Researcher: The target is a thioesterase, with this sequence: MTRMIQLALATTRPRRAVPGRGVLDPSVTQMRVRIGDLDFYRHVNNGVYLQMMDVARSNFLADLGAFALLNERGWYPVVASSTMSYRRSLTLGQRFEITTRLLGWDPRCAYLEQVFTRGGQHVARGVIAGRFLGRDGSRVPAPDVIDLMGTHEGPSPELPAEVQAWAEAVGVAHREQPAA

The starting minibinder is: STLREIARQEALRMYHFYREQAQNLKRERAIEQARLAAVSEEDEDERFDIRDDLALLRSDLEIVYMLIPAFGALAEYLQ

In silico complex, binder last:
Amino acid sequence: MTRMIQLALATTRPRRAVPGRGVLDPSVTQMRVRIGDLDFYRHVNNGVYLQMMDVARSNFLADLGAFALLNERGWYPVVASSTMSYRRSLTLGQRFEITTRLLGWDPRCAYLEQVFTRGGQHVARGVIAGRFLGRDGSRVPAPDVIDLMGTHEGPSPELPAEVQAWAEAVGVAHREQPAA
Amino acid sequence: STLREIARQEALRMYHFYREQAQNLKRERAIEQARLAAVSEEDEDERFDIRDDLALLRSDLEIVYMLIPAFGALAEYLQ
């Protein structure tokens, strides 16, 4: 609940864009563990990490000045798939950072890495396969969104091999259709 | 039974934990309310930041106020 409110605040009054920020530059979101994040064992609920990542991706877009561009087109982001690995627990009151970075894209998805750290120590890592939809629900090709940002020319960076393998395994990766 | 008693004791621990957190959140809210009253009306950025913090604190208190009686009732049910 609280992270949904935080997301609403981040989207209705986005933080100021960072001059010169490109799509491949990392975005950092600082947070602290709140009481609403905890499960019965007083550790951050595994699902709440995904909600925290939503907030961090909104800040990634805000840093690029992307909300005005996307809103003009009626485009909005959705998550097609996510994977998480958890290494250390977070407990009430602990401060941490989420670093969000665009790894690359294919015709269907943009792939983002989101790394949680506390005091330089690794806490958790996720990879998000994101898509954009238009107001009518139609898919917006990921390269069109990258082009809209206006900060990158040329093809996607090569995805890390494990990310490409994951994307293929879960069925979000673009697949060339065989000749009929 | 032993499993029922373990569950009851955990419900009581959660009940007391959330009661303690309610008091902590009320103290934090009072601090932020005092900050808002003291900050210049012209410092809009800081005033917005404090109001955002108060909105999150309100949400946290609402969560805690729902959970306290829920765990209290669960503990009574498991007696």

Modeller: All structures and binding effects here are computed predictions, not measurements.

Researcher: What happens on changing serine 59 to glutamine, in the binder's second helix?

Modeller: That variant is expected to be a weaker binder. Ser59 rests against the target's Thr2 and hydrogen-bonds to it. The longer glutamine touches target Met1 and Thr2 but loses the hydrogen bond, which probably accounts for the drop. The starting design remains the baseline.

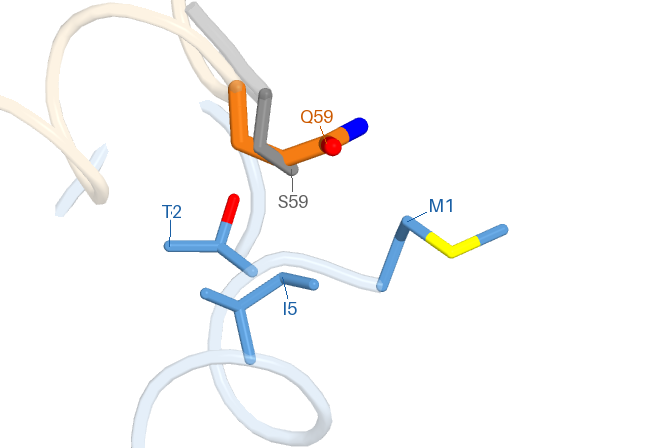
Serine 59 to glutamine, with the old side chain in gray, the new one in orange, and target Met1, Thr2 and Ile5 in blue. These views use one predicted model apiece and draw its polar contacts as dashes; some don't hold up in repeat predictions, and the text doesn't count them.

Researcher: And aspartate 53 to glutamate, on the same helix?

Modeller: The change is predicted to be beneficial. Asp53 only grazes the target's Arg34, whereas Glu53 forms salt bridges with target Arg32 and Arg34. The charge is the same, so the extra methylene seems to supply the reach the carboxylate needs. Glu53 joins the baseline.

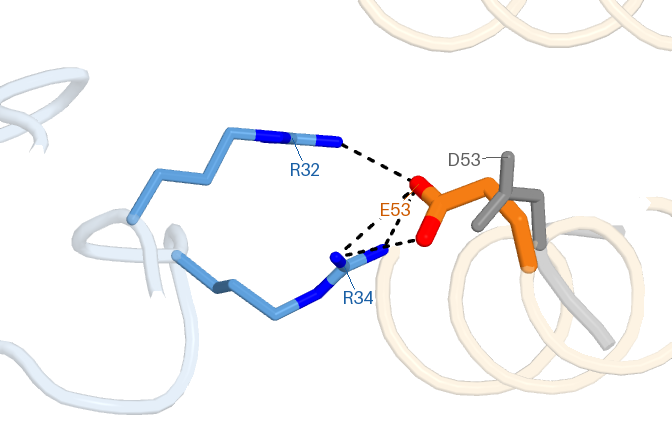
Aspartate 53 to glutamate, with target Arg32 and Arg34.

Researcher: What about taking that glutamate 53 to glutamine?

Modeller: This gives a poorer predicted binder. Glutamine has about the same length but no charge, and the salt bridges to target Arg32 and Arg34 give way to a faint contact with Arg34. Reach alone is apparently not enough, and Glu53 stays.

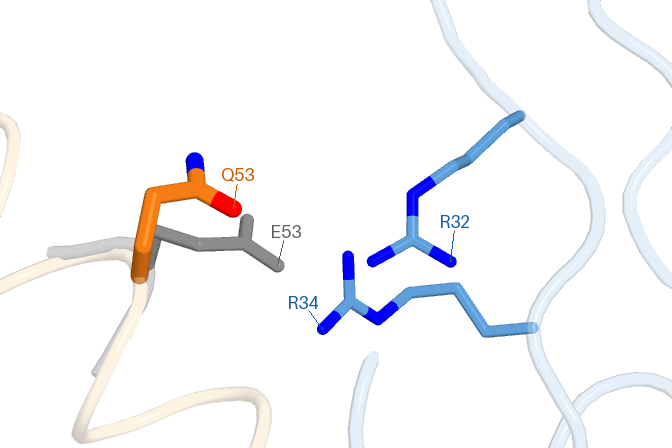
Glutamate 53 to glutamine, beside target Arg32 and Arg34.

Researcher: Further along the second helix, how does phenylalanine 71 to isoleucine fare?

Modeller: It is predicted to be neutral. Phe71 lies against the target's Phe40, while the smaller isoleucine makes no lasting contact with the target. That suggests this aromatic pairing contributes little. The baseline keeps Phe71.

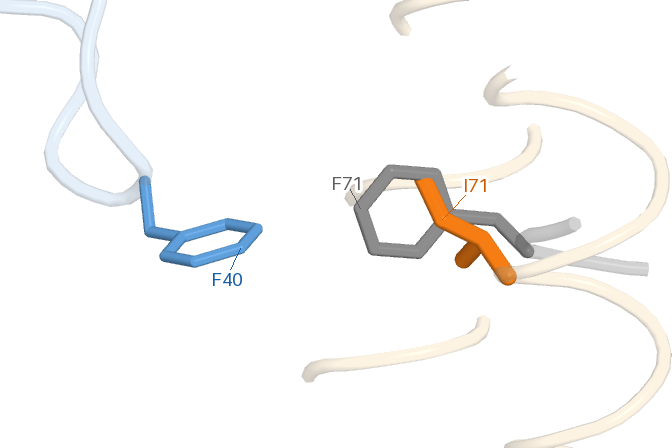
Phenylalanine 71 to isoleucine, with target Phe40.

Researcher: What does leucine 56 to phenylalanine do, also in the second helix?

Modeller: The variant is expected to be a much weaker binder. Leu56 nestles among Thr2, Ile5 and Gln6 of a target helix and Arg34 of a target loop. With phenylalanine, the binder cannot be placed reliably, so there are no new contacts to read. The ring may be too bulky for the space. Leu56 is retained.

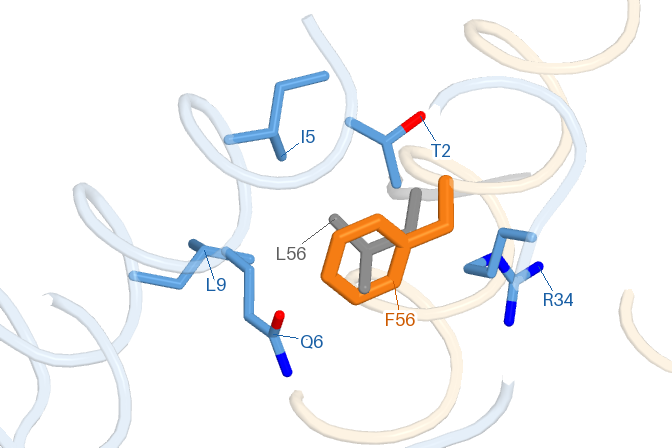
Leucine 56 to phenylalanine, with target Thr2, Ile5, Gln6, Leu9 and Arg34.

Researcher: And glutamate 53 to tyrosine?

Modeller: That is predicted to be strongly deleterious. Tyrosine puts a large, uncharged ring in place of the carboxylate that pairs with target Arg32 and Arg34. No dependable bound arrangement emerges, so blaming lost charge and added bulk is only an inference. The baseline is unchanged.

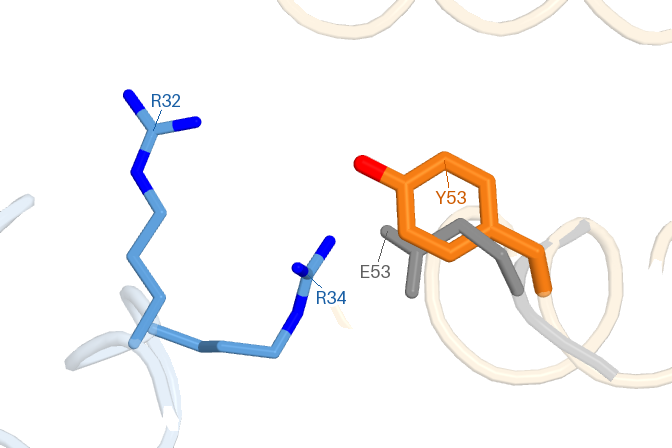
Glutamate 53 to tyrosine, with target Arg32 and Arg34.

Researcher: How about leucine 56 to isoleucine?

Modeller: Isoleucine makes a poorer predicted binder. It keeps leucine's contacts with target Gln6 and Arg34 but loses Thr2 and Ile5, and the binder's Ser59 no longer sits snugly against Thr2. These side chains are isomers, so shape is the likely issue: isoleucine branches closer to the backbone. Leucine stays.

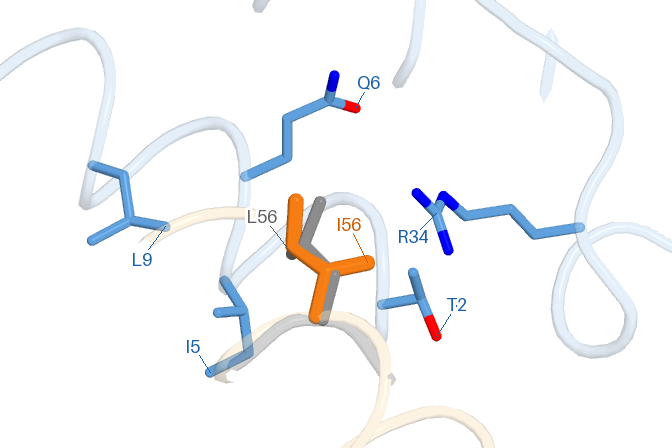
Leucine 56 to isoleucine, with target Thr2, Ile5, Gln6, Leu9 and Arg34.

Researcher: And leucine 56 to tyrosine?

Modeller: A much weaker binder is expected. Tyrosine still meets target Thr2, Ile5, Gln6 and Arg34, but other contacts shift. Binder Ser59 loses its hydrogen bond and packing with Thr2, and the target's Ile35 loses binder Phe17 while gaining binder Ile63. The ring seems to fit only by disturbing the surrounding interface, and it is not carried forward.

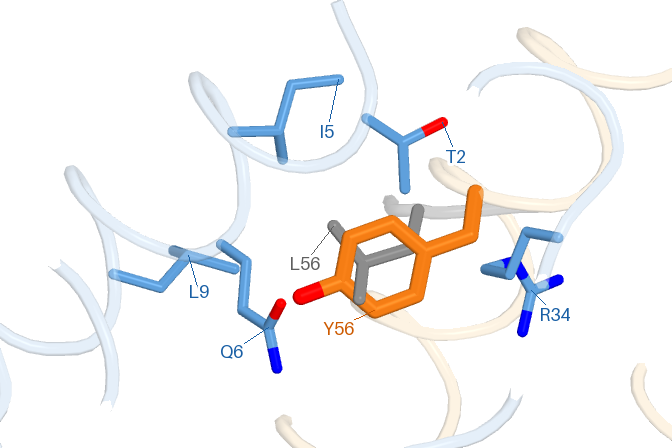
Leucine 56 to tyrosine, with target Thr2, Ile5, Gln6, Leu9 and Arg34.

Researcher: In the binder's first helix, what comes of methionine 14 to asparagine?

Modeller: This variant is expected to be a much stronger binder. Met14 only brushes Phe40 and Arg42 in a target loop. Asn14 hydrogen-bonds to the Phe40 backbone and to Arg42, so a short amide appears to suit the loop's polar groups.

Nearby, binder Glu10 settles against target Phe40 and Tyr41, and binder Phe17 against target Leu38. Binder Phe17, Asp60 and Val64 lose contact with target Ile35, a cost the gains presumably outweigh. The baseline now carries Asn14 and Glu53.

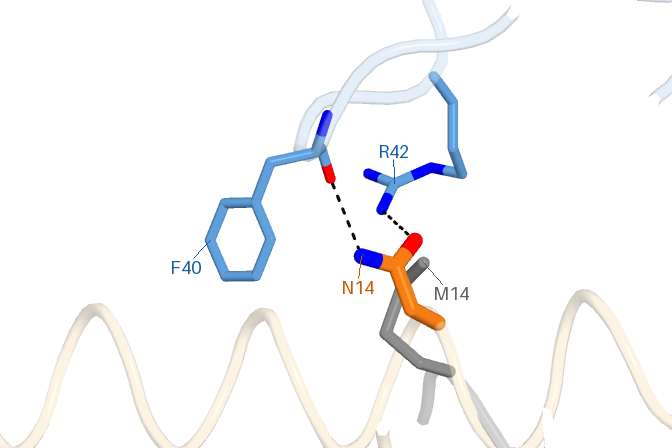
Methionine 14 to asparagine, with target Phe40 and Arg42.

Researcher: What about leucine 67 to tyrosine, in the second helix?

Modeller: Predicted binding is about the same. Leu67 hardly reaches the target's Ile35, and tyrosine finds no steady partner. Binder Val64 regains contact with Ile35 and binder Leu74 meets target Phe40, without a net benefit. Leu67 stays.

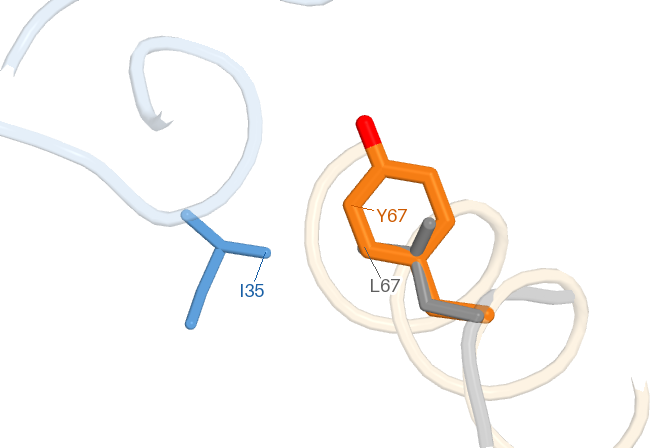
Leucine 67 to tyrosine, with target Ile35.

Researcher: How does glutamate 53 to lysine compare with the baseline?

Modeller: It is a poorer predicted binder. The salt bridges with target Arg32 and Arg34 disappear, and lysine holds no stable target contact. Its positive charge is probably unwelcome beside those arginines. Glu53 is kept.

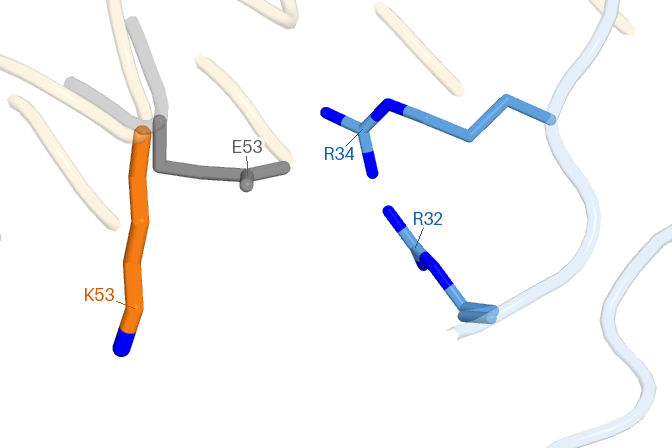
Glutamate 53 to lysine, with target Arg32 and Arg34.

Researcher: And the binder's arginine 13 to glutamine, in the first helix?

Modeller: The change is predicted to be neutral. Binder Arg13 makes only glancing contact with target Arg42, whereas glutamine hydrogen-bonds to it. That looks favorable, and the contacts do not explain why it brings no gain. The baseline keeps arginine.

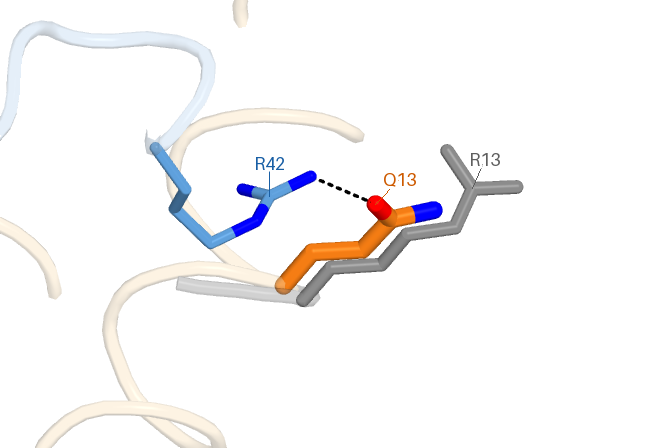
Binder arginine 13 to glutamine, with target Arg42.

Researcher: What happens with leucine 56 to glutamine?

Modeller: That is predicted to be deleterious. Glutamine stays against target Arg34 and adds a hydrogen bond to it, but gives up target Thr2, Ile5 and Gln6. Binder Asp45 also loses its salt bridge to target Arg16, while binder Phe48 and Asp52 lose their packing with target Arg13 and Leu9, respectively. Binder Asp60 and Val64 regain target Ile35, apparently without compensating. Leucine, which may help seat this whole stretch of helix, remains.

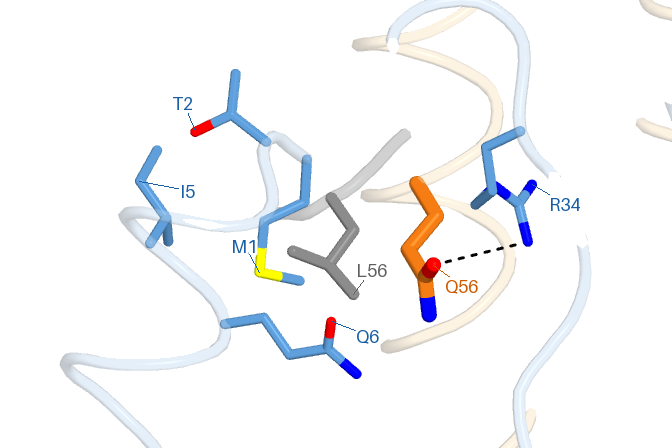
Leucine 56 to glutamine, with target Met1, Thr2, Ile5, Gln6 and Arg34.

Researcher: How about tyrosine 18 to leucine, in the first helix?

Modeller: It is expected to be neither a stronger nor a weaker binder. Tyr18 leans on target Ile35 and Leu38, and leucine keeps only Ile35. Binder Ala11 gains contact with target Phe40, and binder Phe17 and Asp60 with Ile35, which may offset the loss. Tyr18 stays in the baseline.

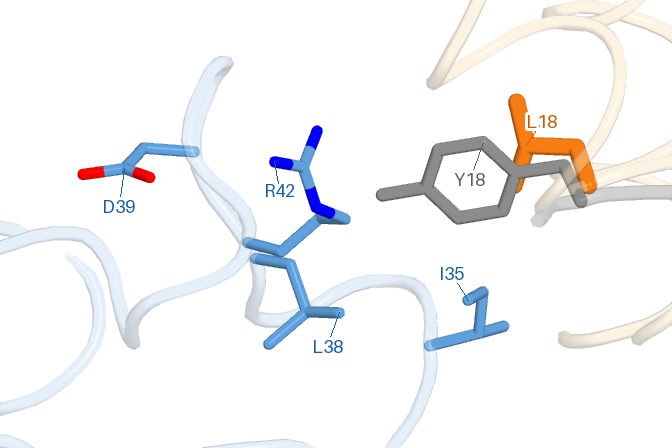
Tyrosine 18 to leucine, with target Ile35, Leu38, Asp39 and Arg42.

Researcher: On the same helix, what does glutamate 10 to arginine do?

Modeller: The result is a poorer predicted binder. Either side chain lies along target Phe40 and Tyr41, but only glutamate forms a salt bridge with target Arg42. Binder Tyr18 also loses target Leu38. Binder Phe17 and Asp60 pick up target Ile35, and binder Ser59 hydrogen-bonds to the backbone of target Thr2, yet reversing the charge near Arg42 likely costs more. Glu10 is retained.

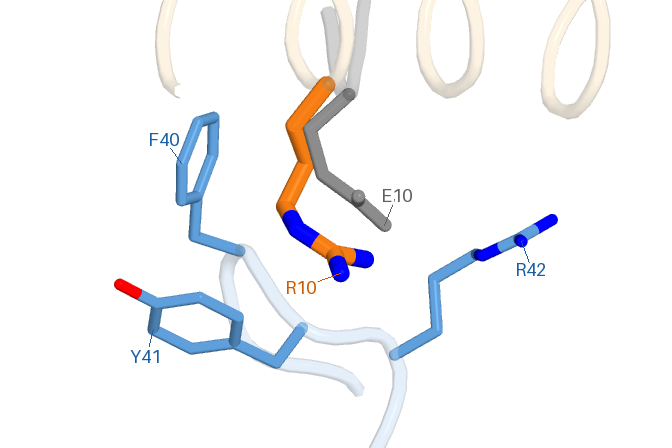
Glutamate 10 to arginine, with target Phe40, Tyr41 and Arg42.

Researcher: And leucine 56 to phenylalanine, now that the baseline has Asn14?

Modeller: The variant is expected to be a weaker binder, though the drop is smaller than on the earlier baseline. Phe56 touches target Thr2, Gln6 and Arg34 but misses Ile5. Binder Phe17, Phe48 and Asp52 lose their packing with target Leu38, Arg13 and Leu9, respectively, while binder Asp60 and Val64 gain target Ile35. The ring plausibly shifts how the binder sits. Leu56 stays.

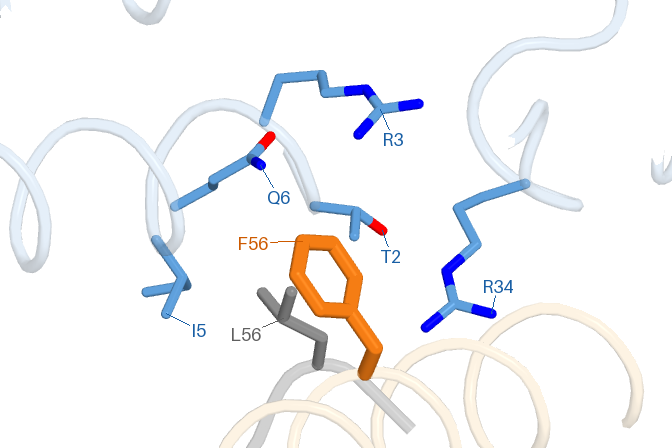
Leucine 56 to phenylalanine, with target Thr2, Arg3, Ile5, Gln6 and Arg34.

Researcher: Which design is best overall?

Modeller: The one combining aspartate 53 to glutamate with methionine 14 to asparagine. It is a far better predicted binder than the start, and its interface is modelled with confidence. Its sequence is: STLREIARQEALRNYHFYREQAQNLKRERAIEQARLAAVSEEDEDERFDIRDELALLRSDLEIVYMLIPAFGALAEYLQ

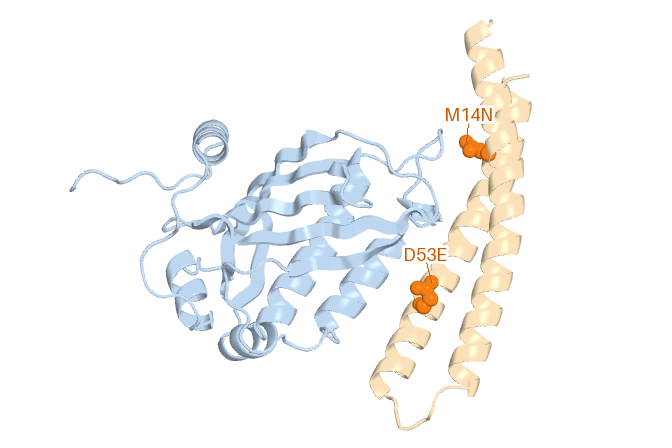
The whole final complex, with the target in pale blue, the binder in pale orange, and the changed side chains, Asn14 and Glu53, as orange spheres.

Researcher: So what does this target want from a binder?

Modeller: The predictions favor acidic side chains facing its arginines. Binder position 53 does best with glutamate, which has the charge and length to pair with target Arg32 and Arg34, and position 10 prefers glutamate to arginine near target Arg42. They also favor short hydrogen-bonding residues: asparagine at 14 for the target's Phe40 backbone and Arg42, and serine at 59 for its Thr2. At 56, leucine outperforms every alternative tried, apparently through its nonpolar character, moderate size and shape.

Around these, binder Glu28, Asp45, Asp52 and Asp60 form further salt bridges, and Phe17, Gln21, Phe48 and Ile63 add packing, though no variant tests them directly. Binder positions 13, 18, 67 and 71 each tolerate the change tried without gaining from it.

The predictions argue against aromatic rings at 53 or 56 above all. They also disfavor isoleucine or glutamine at 56, glutamine at 53 or 59, and a positive charge at 10 or 53.